The target was a type II toxin-antitoxin system toxin of the RelE/ParE family from Bacteroidota, possibly a single domain of the protein. Its site combined a long loop, adjoining strands and parts of the flanking helices. The binder was an antibody Fv, numbered here sequentially along each chain.

Target sequence: MAQRKIIWSRIAYLQRKNILLYWFERNQSNVFSKKLLKQTQQATKQLTKFPYLGKPTDIIDVRVYIMGDYSLFYRVFDLSIDVVTFWDNRQDPEILKILLSLNE

Starting design: VH: EVQLQESGPSLVKPSQTLSLTCSVTGDSRIFGYRNWIRKFPGNKLEYMGYITLSGRTGYNPSLESRISITRDTSKNQYYLQLNSVTTEDTATYFCARESTLTNDMYWGQGTTLTVSS VL: QAVVTQESALTTSPGETVTLTCRSSTGAIFPFQDVNWVQEKPDHLFTGLIGGTSNRQPGVPARFSGSLIGDKAALTITGAQTEDEAIYFCALWYNDIWVFGGGTKLTVL

Predicted structure:
Amino acid sequence: MAQRKIIWSRIAYLQRKNILLYWFERNQSNVFSKKLLKQTQQATKQLTKFPYLGKPTDIIDVRVYIMGDYSLFYRVFDLSIDVVTFWDNRQDPEILKILLSLNE
Amino acid sequence: EVQLQESGPSLVKPSQTLSLTCSVTGDSRIFGYRNWIRKFPGNKLEYMGYITLSGRTGYNPSLESRISITRDTSKNQYYLQLNSVTTEDTATYFCARESTLTNDMYWGQGTTLTVSS
Amino acid sequence: QAVVTQESALTTSPGETVTLTCRSSTGAIFPFQDVNWVQEKPDHLFTGLIGGTSNRQPGVPARFSGSLIGDKAALTITGAQTEDEAIYFCALWYNDIWVFGGGTKLTVL
């Protein structure tokens, strides 16, 4: 039985944190942030069981798993799923191109 | 809007190579797939494979020995080659553009290709 | 080897709600697993309707919605119209290819 762990890169962790904080501050409520966190936990759990549910990207060994308005960019290793970017799909894709090129 | 148009011959003889072109307009996305899909007589769809902007490909294992998908990004064109065709390759061929960030899929109009002597 | 199964045909009437289903031989379909619904009208006119299981494409009428029902993906047409008479395919992203179902012929009488 493959038992991969979810590992968040420093960048992806901060992106997720900042997005959750943005929604909390904007809405003066944690309702959306809790929903997004729950969705993210569900998605990463699925990837530990089915690491290839995400689609290959133009960056070698990086896959994308789309969760509605947000995406997980990740790599598959023998013992881990490494989330390298947590992305708001409504943002300028030129920013995404820069972020992913930094993860060579 | 994203628009796709397939072009190529409508008739190919058995044992020859099928070659089709997909021309894409209205697409400036940095991520996405250009898919090739075919529909057989009898309404069965078969996924053939994809190519990304950087040239990474993935093929249906059933076709892997015969298929080649390439692209020319300066022309925004994608190409399908299928070697050693038989009458069983007679189908309507579609290209389809998929956005990996929105899951949107846009289909071409299709081109019917007959393999016959 | 994944097999995607759909109803072969369904009949509905204008104004009715109809649900088409899409089942995978690989097991339950997950909330963010990529399921695509496409509509085929005469002369090979394919129109993408739903991607990512539930994301309606721009320009697709609001009466079309995608969801999960039990272990299956579902396409629901709320208030069917006569122009919705078509063949509907679902496709599942599995092992780096799209796996298509056999299509559901929807008749609206």

The target's loop included Lys55, Pro56, Thr57 and Asp58. Gln46, Phe50, Tyr65 and Met67 faced the light chain, while Pro93, Leu96 and Lys97 faced the heavy chain. All structures and outcomes below were computed, and none was confirmed by experiment.

Relative to the starting design, light-chain F30G greatly weakened the predicted association. Phe30, in CDR-L1, had rested against the target's Gln46 and Phe50. Glycine left no side chain to cover that patch, and the mutant could not be placed reliably. The lost ring, perhaps with added loop flexibility, was the likely cause.

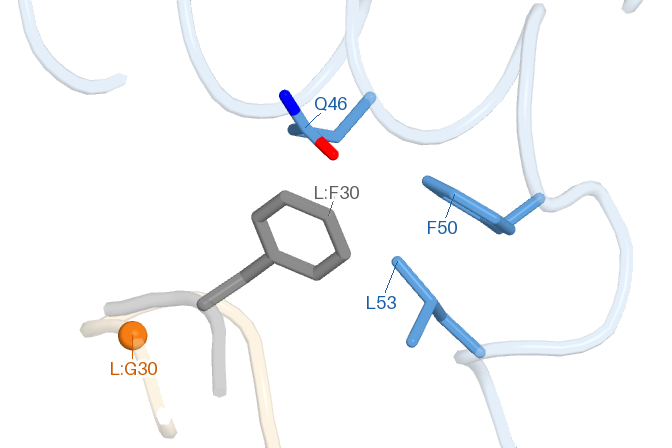
Light-chain F30G near the target's Gln46, Phe50 and Leu53, with the old side chain gray, the new one orange and target residues blue. The close-ups each come from a single predicted structure, whose polar contacts are dashed; a bond that most other predictions lack is treated as absent in the text.

Heavy-chain Y33D with Y50E gave a far worse predicted binder. Tyr33 in CDR-H1 had lain against the target's Lys55 and Pro56, and Tyr50 in CDR-H2 had grazed Pro56. No dependable pose emerged. Carboxylates probably made poor partners for a nonpolar proline ring, though the loss could not be assigned to either edit.

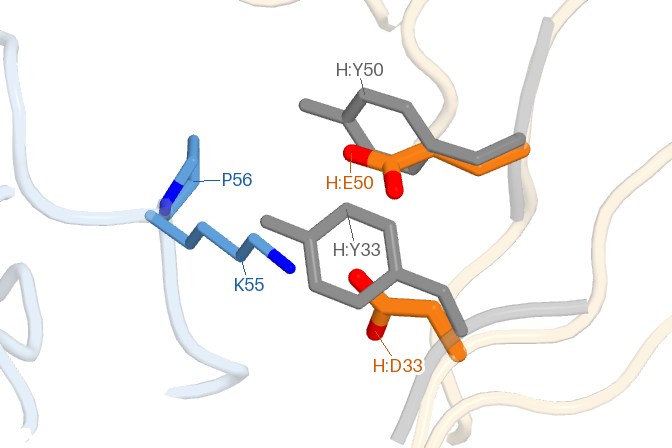
Heavy-chain Y33D and Y50E, laid onto the earlier pose, with the target's Lys55 and Pro56.

With heavy-chain E98D in place, modelled binding was about the same as for the starting design. The shorter acid in CDR-H3 kept the salt bridge to the target's Lys55, although light-chain Trp98 lost touch with that lysine. Either length seemed able to supply the charge, and glutamate stayed.

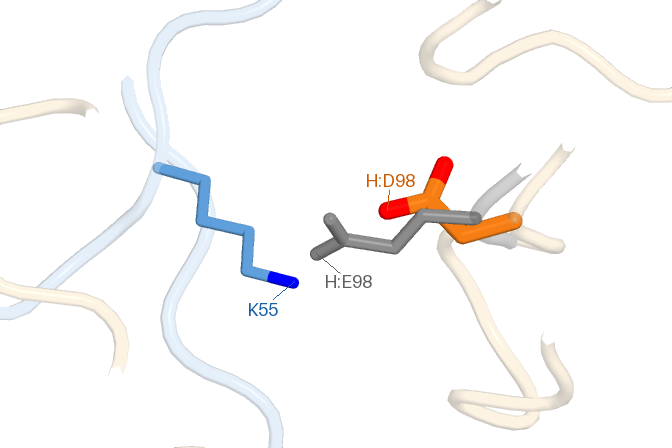
Heavy-chain E98D beside the target's Lys55.

Heavy-chain I30F together with R56K strengthened the predicted association. In CDR-H1, Ile30 had touched the target's Pro93 and Lys97, and phenylalanine also reached Leu96. In CDR-H2, Arg56 had only skimmed the target from Thr57 to Ile60, and lysine made no lasting contact. Wider nonpolar coverage was a plausible explanation, but neither edit was tested alone. Both were carried forward in the best design so far.

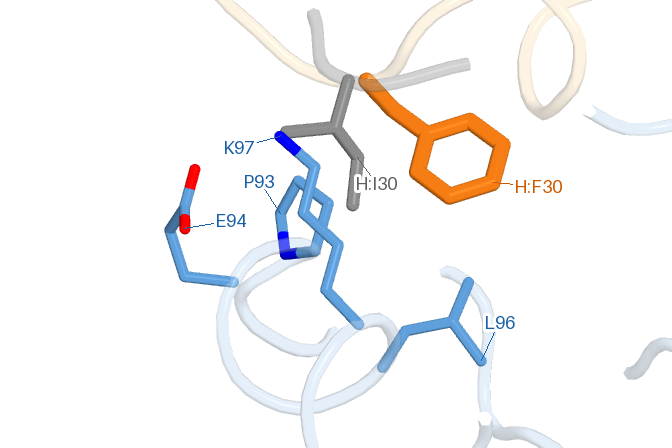
Heavy-chain I30F with the target's Pro93, Glu94, Leu96 and Lys97.

Heavy-chain Y50S produced a far worse predicted binder than the best design so far. Tyr50 by then sat against the target's Pro56, and with serine the complex had no trustworthy arrangement. A small hydroxyl side chain apparently could not replace the ring, which may also have supported neighbouring binder loops.

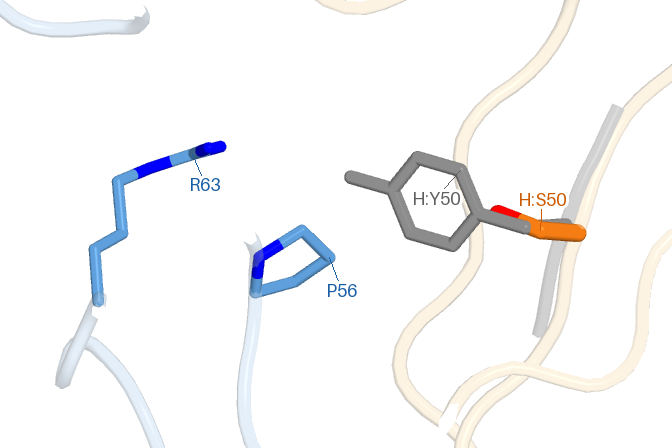
Heavy-chain Y50S, laid onto the earlier pose, with the target's Pro56 and Arg63.

With heavy-chain L53F and light-chain F32W in place, predicted binding was weaker. Heavy-chain position 53 stayed against the target's Asp58 but lost its backbone hydrogen bond. Light-chain Phe32 had covered the target's Gln39, Tyr65 and Met67, whereas tryptophan shifted to Gln46, Leu53 and Tyr65, with a backbone hydrogen bond to the last. Light-chain Phe30 lost Gln46, Phe50 and Leu53, suggesting that the larger ring displaced it. New heavy-chain salt bridges did not make up the difference.

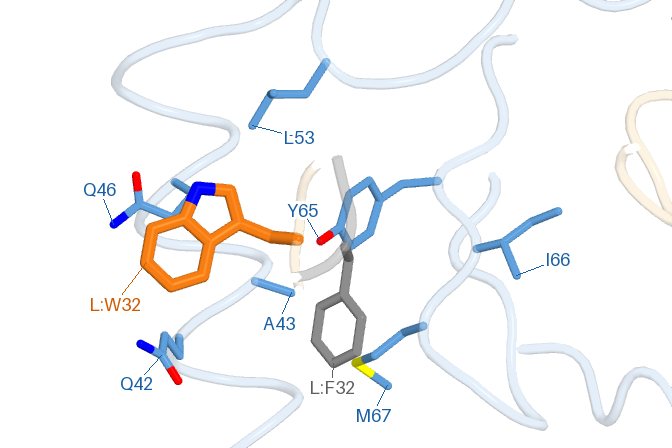
Light-chain F32W with target residues including Gln46, Leu53, Tyr65 and Met67.

Relative to the best design so far, heavy-chain G32Q left the predicted association essentially unaltered. Gly32 had brushed the target's Asp58, and glutamine found no stable partner. Nearby, the heavy chain gained hydrogen bonds to the Pro56 backbone and Asp58 but lost packing against both residues. These changes may have cancelled, and glycine was kept.

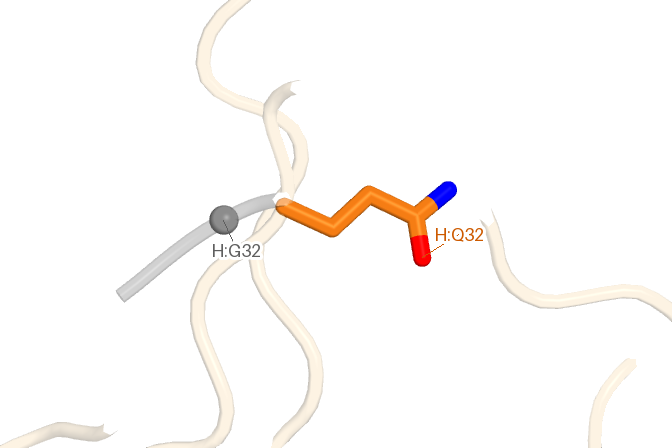
Heavy-chain G32Q, with no target residue close enough to be drawn.

Light-chain F32V made a much worse predicted binder. The contacts of Phe32 with the target's Gln39, Tyr65 and Met67 gave way to an uncertain pose. Valine was still hydrophobic, but its short, branched shape probably could not stand in for a flat ring.

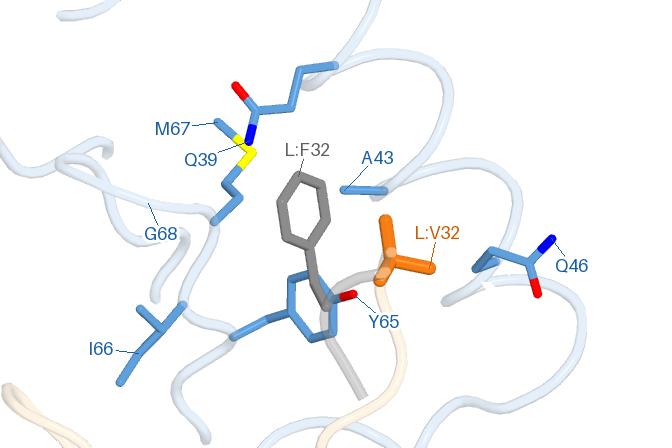
Light-chain F32V with target residues including Gln39, Tyr65 and Met67.

With heavy-chain Y50L and light-chain F32L in place, modelled binding was far weaker. The edits removed the rings that had met the target at Pro56 and at Gln39, Tyr65 and Met67, respectively, and no convincing complex resulted. Leucine's hydrophobicity seemed insufficient at one or both positions.

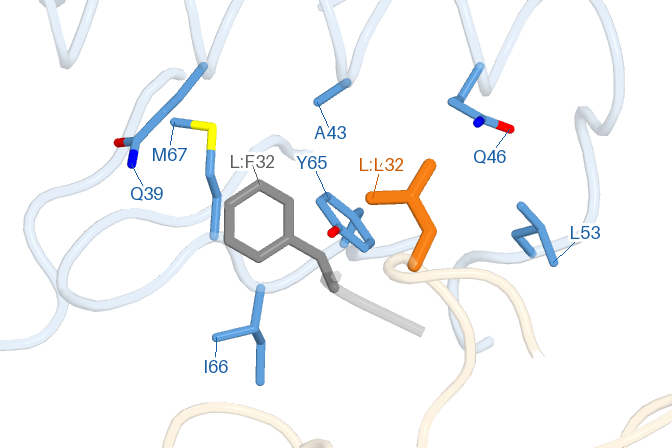
Light-chain F32L with target residues including Gln39, Tyr65 and Met67.

Relative to the best design so far, heavy-chain Y33K with light-chain F32W weakened the computed association. Lys33 kept contact with the target's Pro56 but not Lys55, whose like charge may have repelled it. Trp32 again moved toward the target's Gln46 and Leu53, hydrogen bonding to Gln46 and, through backbone, to Tyr65. Light-chain Phe30 again lost its patch. That recurrence cast suspicion on tryptophan without isolating its effect.

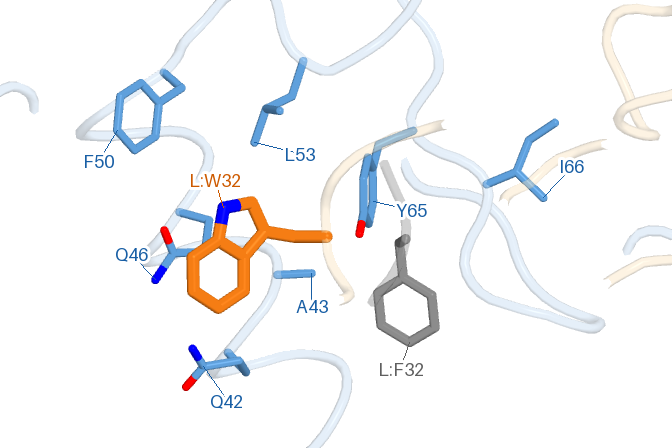
Light-chain F32W with target residues including Gln46, Phe50, Leu53 and Tyr65.

Heavy-chain F30R yielded a worse predicted binder. Phenylalanine had covered the target's Pro93, Leu96 and Lys97, while arginine only glanced off Asp58 and Lys97. Heavy-chain Leu101 picked up Pro93, but a charged side chain probably suited this largely nonpolar surface poorly, especially beside a lysine.

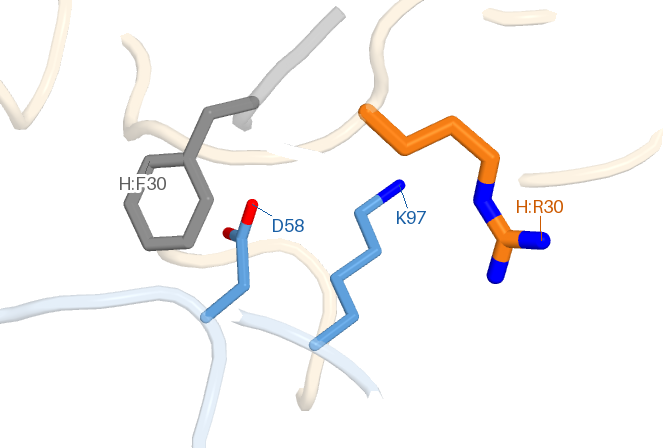
Heavy-chain F30R with the target's Asp58 and Lys97, the old binder laid onto the new pose.

With heavy-chain L53A in place, predicted binding matched that of the best design so far. Alanine preserved both the backbone hydrogen bond and the close contact with the target's Asp58. This CDR-H2 position therefore appeared to work mainly through its backbone. Leucine was retained.

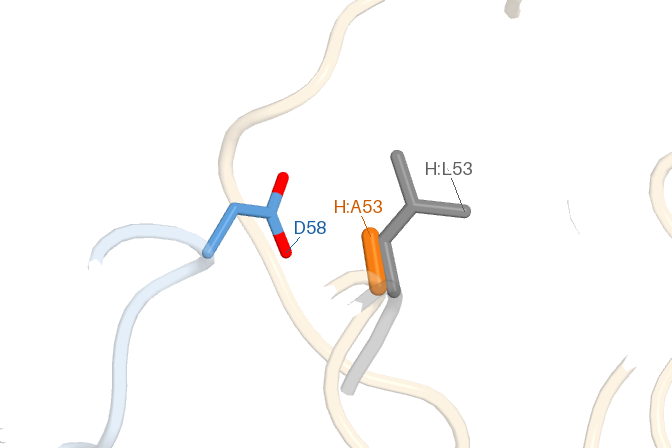
Heavy-chain L53A beside the target's Asp58.

Heavy-chain T52V strengthened the modelled association and was carried forward. Thr52 in CDR-H2 had hydrogen bonded to the target's Asp58 at the start, but by this stage lay only loosely along Pro56, Thr57 and Asp58. Valine settled against Pro56 and Thr57. Heavy-chain Lys56 also gained a salt bridge to the target's Asp61, and heavy-chain Thr100 reached Lys55. Exchanging an underused hydroxyl for a methyl probably improved the fit with little change in size.

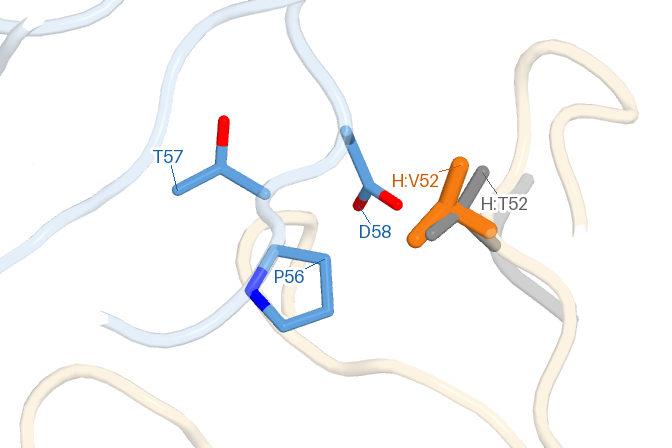
Heavy-chain T52V with the target's Pro56, Thr57 and Asp58.

Light-chain F32A gave a worse predicted binder than the best design so far. Phe32 had contacted the target's Tyr65 and Met67, while alanine touched Gln46 and Tyr65. Light-chain Gln33 also lost the target's Leu53, and heavy-chain Thr100 lost Lys55. The drop was milder than with valine earlier, so side-chain size alone did not explain this position.

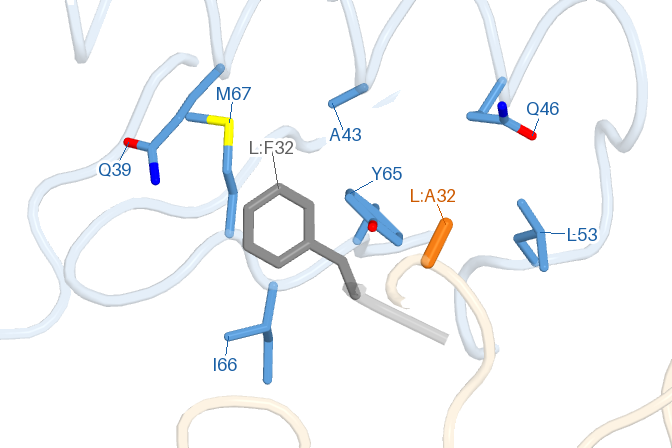
Light-chain F32A with target residues including Gln46, Tyr65 and Met67.

With heavy-chain T100R in place, binding was predicted to be weaker. Thr100 in CDR-H3 had nestled against the target's Lys55 and Val64, but arginine held no consistent contact. A long, positive side chain was probably unwelcome beside Lys55. A new salt bridge from heavy-chain Arg34 to the target's Asp58 did not compensate.

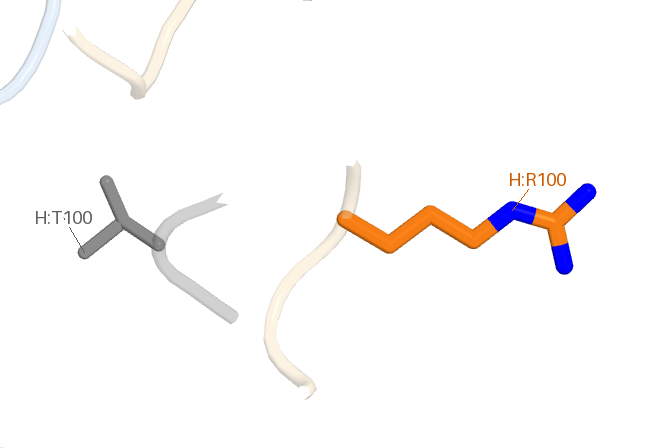
Heavy-chain T100R, the old binder laid onto the new pose, with no target residue close enough to be drawn.

Relative to the best design so far, heavy-chain V52S sharply weakened the predicted association. Serine gave up valine's fit against the target's Pro56 and Thr57, merely brushing Thr57 and Asp58. Heavy-chain Tyr50, Lys56 and Thr100 also lost their links to the target's Arg63, Asp61 and Lys55, respectively. The order of valine, threonine and then serine suggested a need for compact nonpolar bulk.

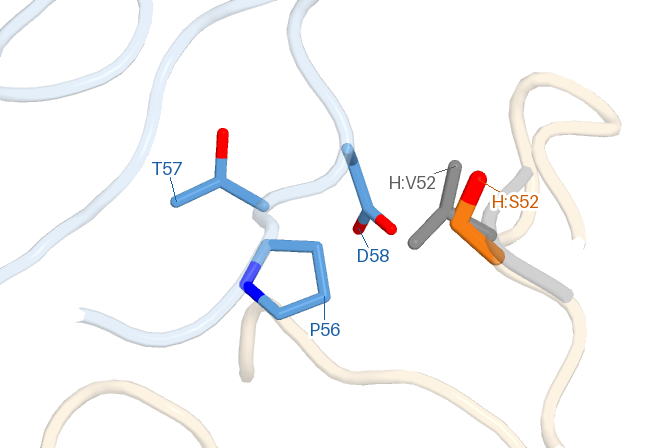
Heavy-chain V52S with the target's Pro56, Thr57 and Asp58.

Heavy-chain Y33L produced a better predicted binder and was kept. Tyr33 had touched the target's Lys55 and Pro56 and hydrogen bonded to Lys55, while leucine retained only Pro56. However, heavy-chain Gly32 gained a backbone hydrogen bond to the target's Asp58, Arg34 formed a salt bridge with it, and Glu98 closed against Lys55. The smaller side chain may have let its neighbours approach the target loop. The gain came despite heavy-chain Phe31 losing the target's Leu96 and Leu100, and Tyr50 losing its hydrogen bond to Arg63.

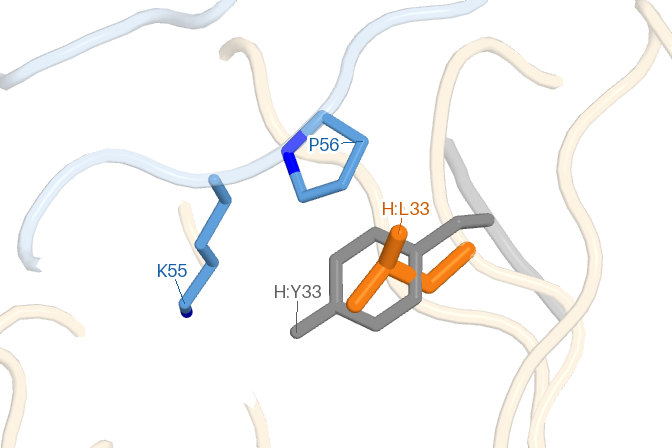
Heavy-chain Y33L with the target's Lys55 and Pro56.

With light-chain F32V placed in this updated design, predicted binding was far weaker. Valine abandoned the target's Gln39 and Met67 for Gln46 and Leu53, staying on Tyr65 and making a backbone hydrogen bond there. Light-chain Phe30 lost Gln46, Phe50 and Leu53, as it had with tryptophan. Since both a smaller and a larger residue did this, Phe32 probably helped position CDR-L1 as a whole.

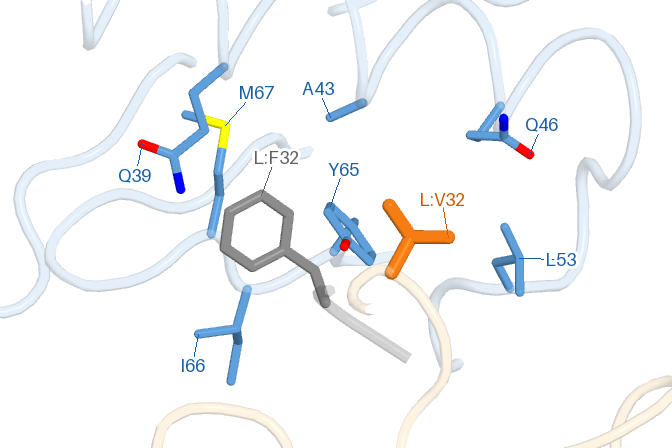
Light-chain F32V with target residues including Gln46, Leu53, Tyr65 and Met67.

The best design overall carried heavy-chain I30F, Y33L, T52V and R56K, with the light chain unchanged. It was predicted to bind far better than the start, and its interface was modelled with confidence.

Final design: VH: EVQLQESGPSLVKPSQTLSLTCSVTGDSRFFGLRNWIRKFPGNKLEYMGYIVLSGKTGYNPSLESRISITRDTSKNQYYLQLNSVTTEDTATYFCARESTLTNDMYWGQGTTLTVSS VL: QAVVTQESALTTSPGETVTLTCRSSTGAIFPFQDVNWVQEKPDHLFTGLIGGTSNRQPGVPARFSGSLIGDKAALTITGAQTEDEAIYFCALWYNDIWVFGGGTKLTVL

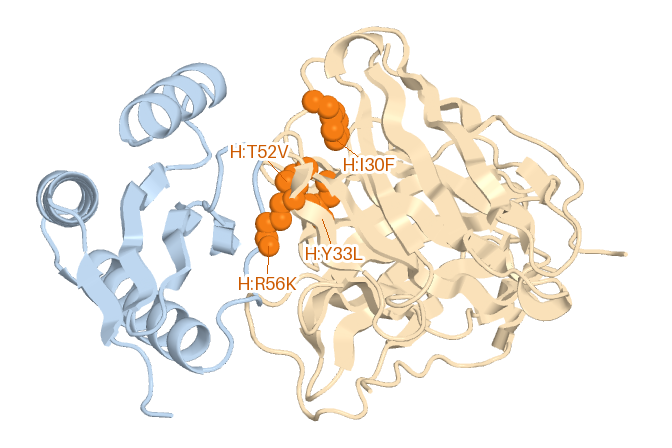
The whole final complex, with the target pale blue, the binder pale orange and side chains that differ from the start shown as orange spheres.

The predictions favored phenylalanine at light-chain positions 30 and 32, the first over the target's Gln46, Phe50 and Leu53, the second over Gln39, Tyr65 and Met67. Around the target's Pro56, they favored an aromatic heavy-chain Tyr50 alongside the nonpolar Leu33 and Val52. Heavy-chain position 30 did better as phenylalanine than as arginine, although it was not among the final model's main contacts.

The favored design also matched the target's charges. Heavy-chain Glu98 and light-chain Asp34 paired with Lys55, which was flanked by light-chain Trp93 and Trp98 and heavy-chain Thr100. Light-chain Asp96 paired with Arg63, and heavy-chain Arg34 with Asp58, which also took backbone hydrogen bonds from heavy-chain positions 32 and 53. Heavy-chain Leu101 covered the target's Phe73 and Leu96. Most of these contacts were never tested directly, though heavy-chain G32Q, L53A and E98D were tolerated.

The predictions argued against replacing either light-chain phenylalanine, putting serine at heavy-chain 50 or 52, or placing arginine at heavy-chain 30 or 100. Charges at heavy-chain 33 or 50 also fared poorly, though they were tested only in paired edits. Overall, the models favored snug nonpolar contact around Pro56, complementary charges beside it and an undisturbed aromatic pair in CDR-L1.